# Side-chain changes in a minibinder against a transport-associated OB domain

The target is a transport-associated OB type 2 domain-containing protein from Cyanophyceae: MTQTNFLPARRQGNIWETEVGNFELPIDYTNDTGEIMIRQEGLKLEATTDSPVFIHSRRFLGREYLYCLKTASGKEIHPRTIADIPLPIGARVQVSVPGDTVKVFPQ

The starting design is an 82-residue minibinder: GIEKYKEELREYAKKLAKNRSRFAFLSEKDYLKELEQIIEEKIRYILGENYKADVKVTLKNGTVIFDVIDEDGESLILEVKQ

Co-folded model of the target and the binder:
Amino acid sequence: MTQTNFLPARRQGNIWETEVGNFELPIDYTNDTGEIMIRQEGLKLEATTDSPVFIHSRRFLGREYLYCLKTASGKEIHPRTIADIPLPIGARVQVSVPGDTVKVFPQ
Amino acid sequence: GIEKYKEELREYAKKLAKNRSRFAFLSEKDYLKELEQIIEEKIRYILGENYKADVKVTLKNGTVIFDVIDEDGESLILEVKQ
Repeated sequence: MTQTNFLPARRQGNIWETEVGNFELPIDYTNDTGEIMIRQEGLKLEATTDSPVFIHSRRFLGREYLYCLKTASGKEIHPRTIADIPLPIGARVQVSVPGDTVKVFPQ
Repeated sequence: GIEKYKEELREYAKKLAKNRSRFAFLSEKDYLKELEQIIEEKIRYILGENYKADVKVTLKNGTVIFDVIDEDGESLILEVKQ
């Protein structure tokens, strides 16, 4: 059962850069690198033509879909979204996170 | 089989047909194949992850036609407007 996602990240000011997106988070650390932990339900998806991140597969869970996204590096990310109608397989997506749904582990 | 769930499947097919824009980057051929897969996934959710059904989807004059045959020998034709 996979309920969390871990994303390597680099910090520049309030911005934590990951290969799926840049996230503005409060400055709590002096380190410039770390890992962001995000629950599956904390990842928000929006279809876009400009992203290297795409939907590789999905699983219907009733009122939710669990996706497997692939990044340019081949890393897998698993968002779980409340939706009756899925985003299509192959769709390119932009990923965002509400700030209160993430935890940063400095390295 | 699928006949017990005819109205649930018809309502879901309506919702799919109304959401063409979600699939806008696909060719018509790939869009129809995507709809086939989505209905198969819904059927497996209702009837079991190993449940076999064959779904064919065509589009004529703004009407989406879902032709479904399942492993129990039951069939449905669902016609819904976009």

The site on the target combines strand residues, including R58, F60 and Y65, with a loop running from D84 to A91. The binder meets it with two helices and nearby loops. All structures and outcomes here are computed, not measured. Each mutant is made from the running best, initially the starting design, and compared with it.

## E34L

Q: Binder E34, on helix 2, forms a salt bridge with target R58, rests against target P88 and hydrogen-bonds to the backbone of target I89. Is E34L better, worse or the same for binding?

A: Far worse, by prediction. The mutant has no reliable pose, but the likely problem is that leucine can make neither polar interaction.

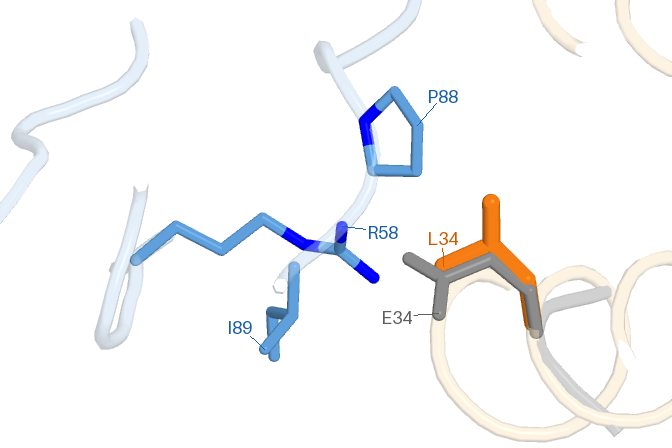
E34L laid onto the earlier pose, with the old side chain gray, the new one orange, and target R58, P88 and I89 blue. Only one of the repeated predictions is pictured each time, with dashes for its possible hydrogen bonds; the text follows the consensus of the predictions, so the two can differ.

## E34T

Q: Threonine offers a hydroxyl in place of the carboxylate that meets target R58 and I89. How does E34T look for binding?

A: Poor; predicted binding deteriorates sharply, and the binder's placement is uncertain. Threonine is polar, but it lacks the charge and probably the reach.

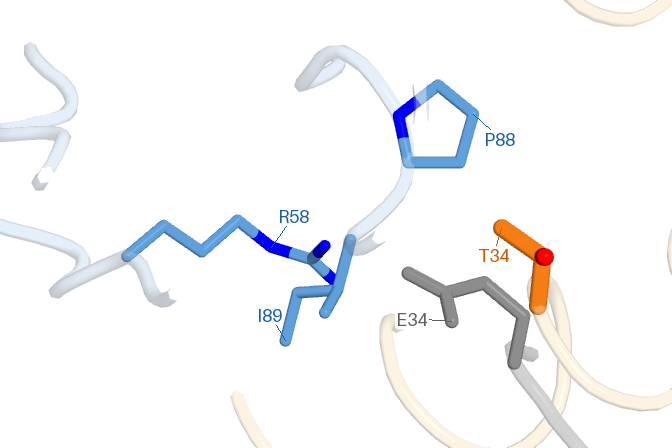
E34T beside target R58, P88 and I89.

## I38W

Q: Binder I38, on helix 2, lies against target P86. Assuming I38W were built, would it beat the running best?

A: Probably not; it is predicted to fall far short. No trustworthy pose emerges, perhaps because the indole is too large for the space between helix and target.

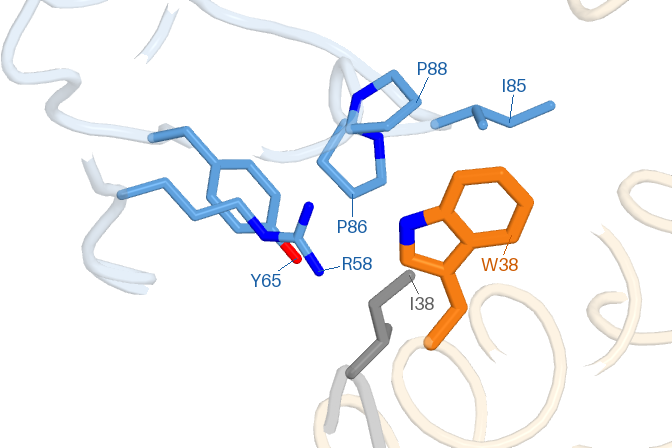
I38W among target R58, Y65, I85, P86 and P88.

## Y12L

Q: Binder Y12, on helix 1, touches target D84 and I85 and hydrogen-bonds to target Y65 and the D84 backbone. Where does Y12L land relative to the running best?

A: Below it in predicted binding, with no dependable structure to inspect. Leucine's side chain cannot hydrogen-bond, which may explain the loss.

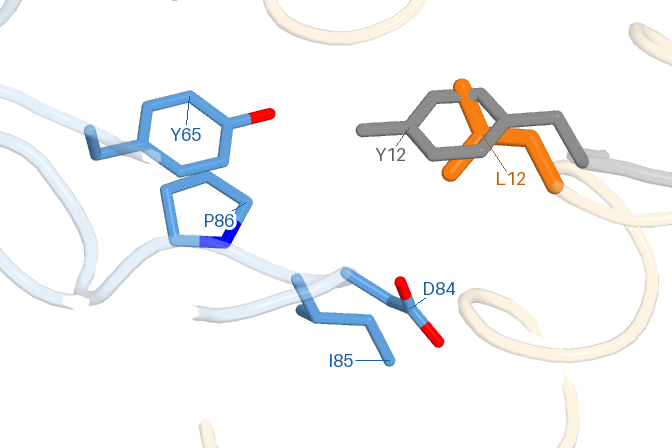
Y12L with target Y65, D84, I85 and P86.

## Y12R

Q: Arginine now replaces the tyrosine that links target Y65 and D84. Would Y12R be expected to raise or lower binding?

A: Neither; binding would likely stay about level, and Y12 remains. Binder R12 makes both hydrogen bonds and touches target F60, though some contacts elsewhere go, including that of binder L16 with target I85. Set beside leucine, this suggests that reach and hydrogen bonding matter more here than a ring.

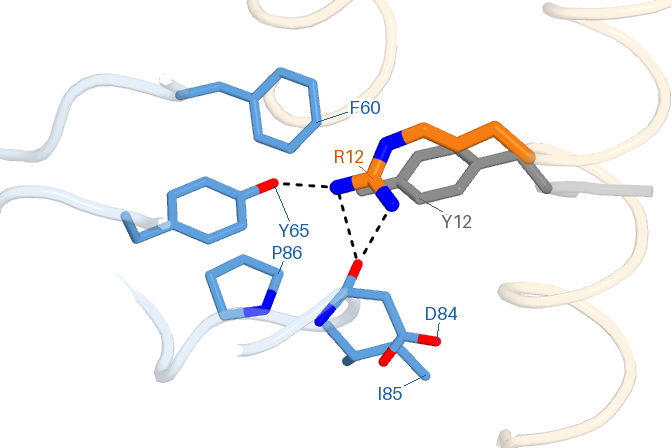
Y12R with target F60, Y65, D84, I85 and P86.

## F25Y

Q: Binder F25, in a loop, covers target P88, G90 and A91. Is F25Y better, worse or the same?

A: Worse, as modelled, and its contacts cannot be read with confidence. The added hydroxyl may crowd this close fit or be buried without a partner.

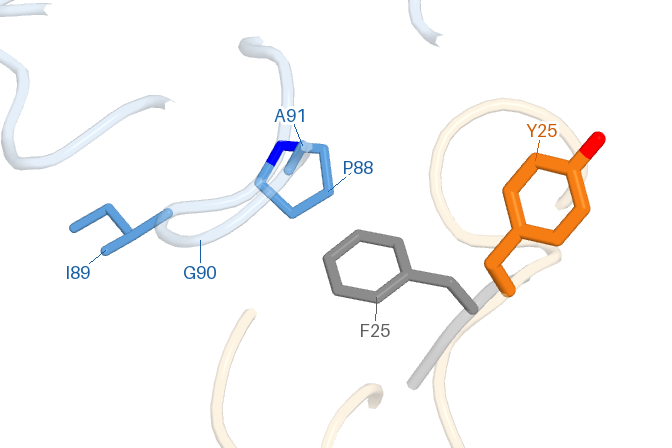
F25Y against target P88 through A91.

## L16Q

Q: Binder L16, on helix 1, leans on target I85. How does L16Q look for binding?

A: Poor; computed binding drops steeply, and the pose is unresolved. A polar amide is presumably a bad partner for the hydrocarbon of isoleucine.

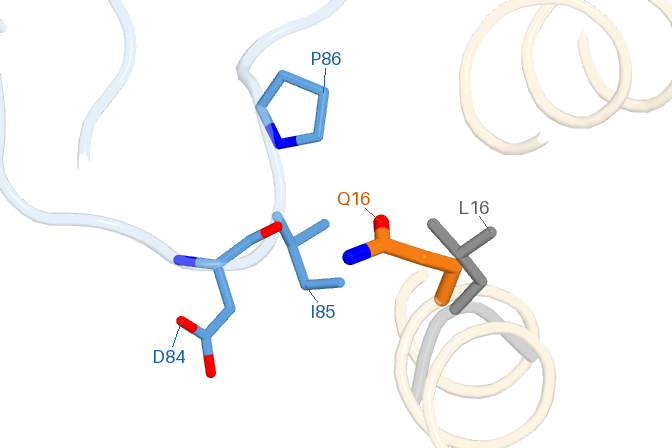
L16Q laid onto the earlier pose, near target D84, I85 and P86.

## I38E

Q: Glutamate puts a charge where binder I38 meets target P86, near target R58. If I38E were built, would it beat the running best?

A: Probably not; the prediction puts it far behind, without a settled pose. Burying a carboxylate against proline likely costs more than any attraction to the arginine repays.

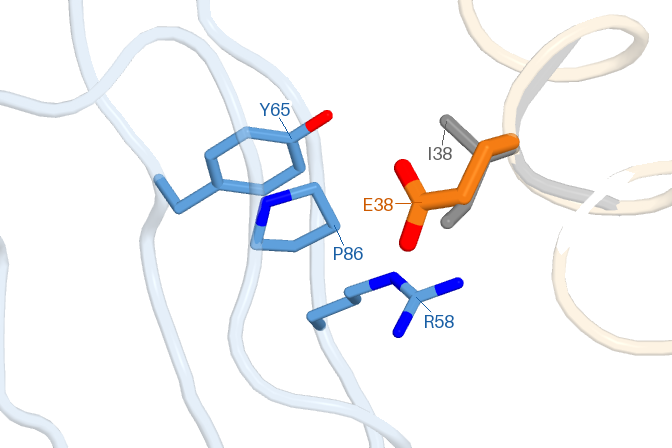
I38E laid onto the earlier pose, with target R58, Y65 and P86.

## E34A

Q: Alanine trims away most of the binder glutamate that contacts target R58, P88 and I89. Where does E34A land?

A: Below the running best in predicted binding, again with an uncertain pose. All three replacements lose, pointing to the carboxylate. Alanine may lose less because it has no branched side chain to accommodate.

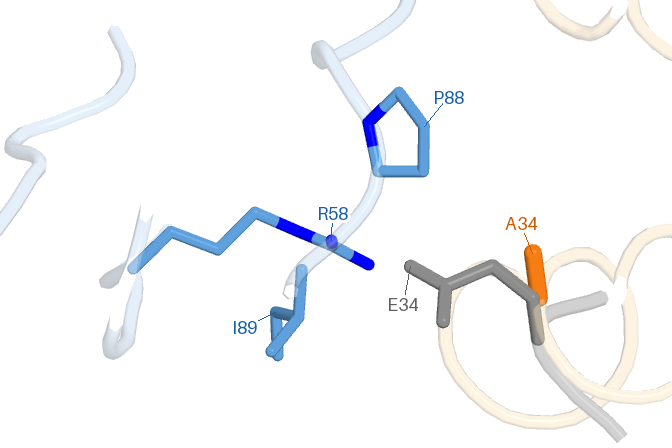
E34A beside target R58, P88 and I89.

## E49D

Q: Binder E49, in a loop, forms a salt bridge with target R59. Would E49D be expected to raise or lower binding?

A: Raise it, most likely, and this mutant becomes the running best. D49 keeps the bridge, while binder R22 loses touch with target L87. These contacts do not explain the gain, though a shorter side chain may give up less freedom on pairing.

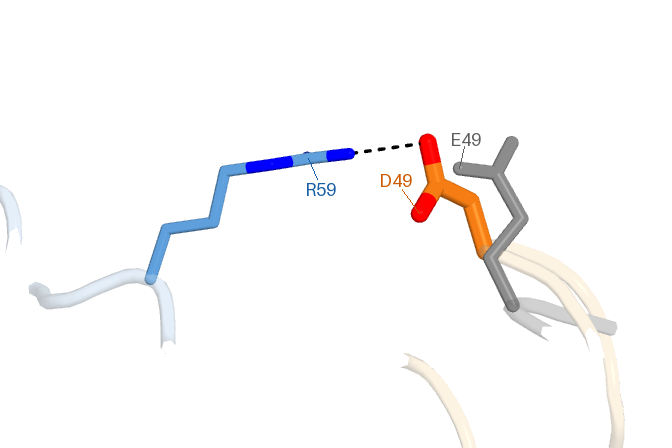
E49D facing target R59.

## R22L

Q: Binder R22, in a loop, touches target I85 and hydrogen-bonds to its backbone. Is R22L better, worse or the same?

A: Better, by prediction, so it joins E49D in the running best. L22 only grazes target I85, L87 and P88. Binder F25 gains contact with target G90, while binder Y12 lets go of target D84 and binder F23 of target I85. The contacts give no clear reason, but a compact, uncharged residue may suit this nonpolar stretch.

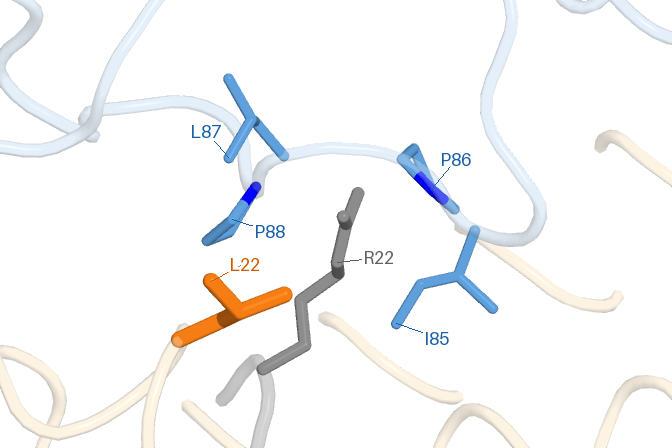
R22L alongside target I85 through P88.

## L22M

Q: Methionine is longer than binder L22, which just brushes target I85, L87 and P88. How does L22M look for binding?

A: Poor; modelled binding declines. M22 does settle against target I85 and P88, but among other shifts, binder L16 and N19 lose target I85. Closer contact here may come at the neighbours' expense.

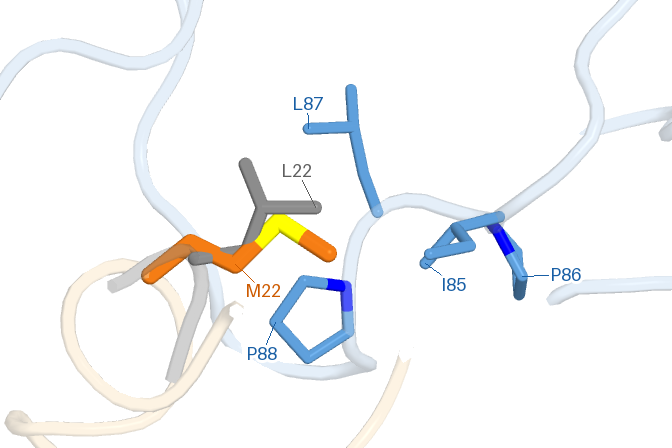
L22M alongside target I85 through P88.

## K42V

Q: Binder K42, on helix 2, lies against target F60. Assuming K42V were built, would it beat the running best?

A: Probably not; it is expected to fall short. V42 still touches that ring, but binder Y12 loses its hydrogen bond to target Y65. Other contacts are gained, so the cause is unclear; valine's low preference for helices may contribute.

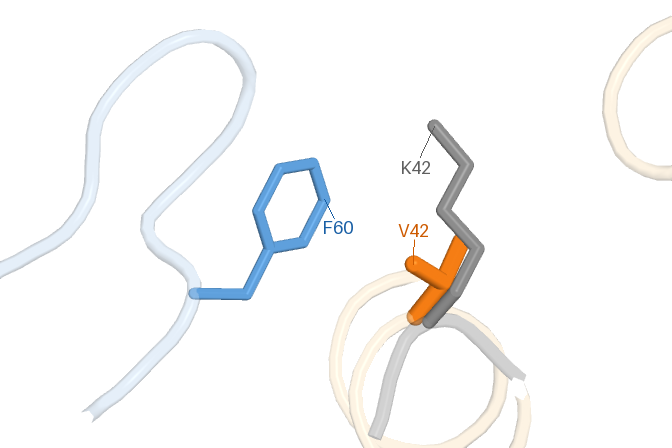
K42V next to target F60.

## L22K

Q: Lysine brings a positive charge to where binder L22 skims target I85, L87 and P88. Where does L22K land?

A: Far below the running best in computed binding. K22 touches target I85 without arginine's backbone hydrogen bond, and binder F25 loses target G90. Arginine, methionine and lysine all trail leucine, suggesting that long, flexible side chains fit poorly here, and lysine's unpaired charge may add to the cost.

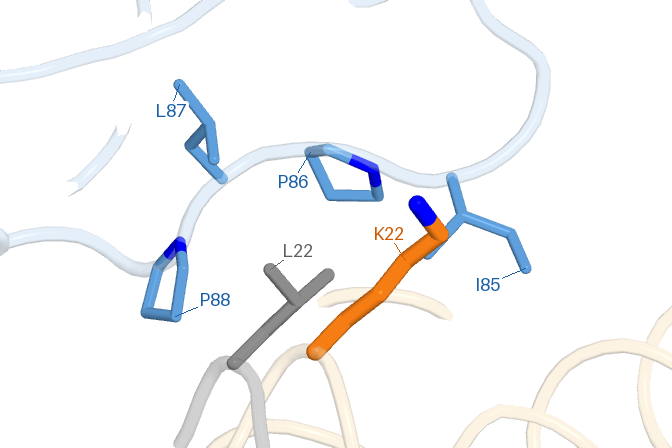
L22K alongside target I85 through P88.

## I38V

Q: Valine takes one carbon from binder I38, the partner of target P86. Would I38V be expected to raise or lower binding?

A: Lower it, most likely, and by a lot. V38 still reaches the proline, while binder K42 loses target F60 and binder Y12 regains its bond to target D84. That hardly explains so large a drop, but together with tryptophan and glutamate it suggests a need for an exact nonpolar fit.

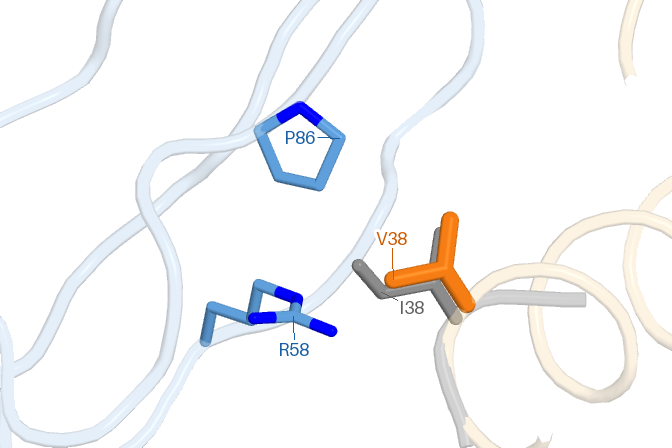
I38V with target R58 and P86.

## E41Y

Q: Binder E41, on helix 2, forms a salt bridge with target R58. Is E41Y better, worse or the same?

A: Better, as predicted, and the change is kept. Y41 lies against target R58, F60 and Y65. Binder Y12 trades its hydrogen bond with target Y65 for one with the target's D84 backbone, and binder L22 closes on target P88, while binder N19 and K42 lose their contacts. A broad ring over this aromatic patch probably outweighs the lost bridge, especially as binder E34 still pairs with target R58.

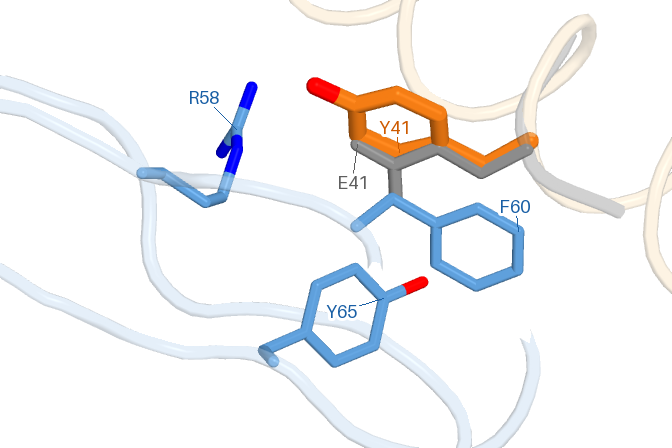
E41Y with target R58, F60 and Y65, the old binder laid onto the new pose.

## What this target wants from a binder

The best design overall, E49D/R22L/E41Y, has a confidently modelled interface and is predicted to bind far better than the start: GIEKYKEELREYAKKLAKNRSLFAFLSEKDYLKELEQIIEYKIRYILGDNYKADVKVTLKNGTVIFDVIDEDGESLILEVKQ

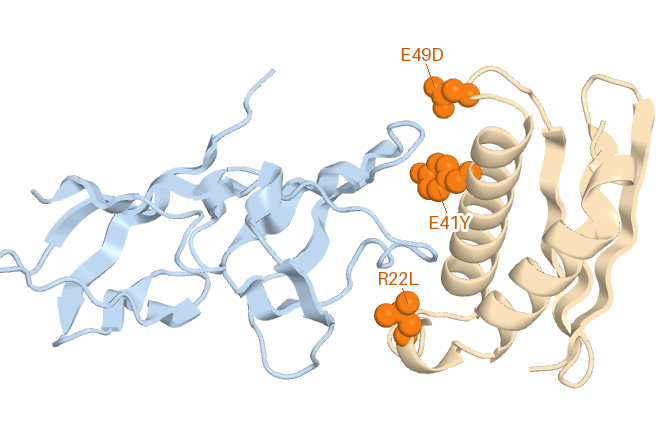
The whole final complex, with the target pale blue, the binder pale orange and the E49D/R22L/E41Y side chains as orange spheres.

Along the target's loop, the predictions favor closely fitted nonpolar side chains: binder L16 on target I85, binder I38 on target P86, and binder L22, F23 and F25 around target P88. Over target R58, F60 and Y65, they favor tyrosine at binder position 41.

Among polar contacts, they favor glutamate at binder position 34, joining target R58 and the I89 backbone, and a long hydrogen-bond donor at binder position 12, reaching the backbone of target D84. Aspartate is preferred to glutamate at binder position 49, although its bridge to target R59 is not among the final contacts. Binder K15, F23, Q37 and R44 also meet the target, but their importance is untested.

On the binder, the predictions argue against removing the carboxylate at 34, resizing or charging 38, adding polarity at 16 or 25, lengthening 22, and placing leucine at 12 or valine at 42.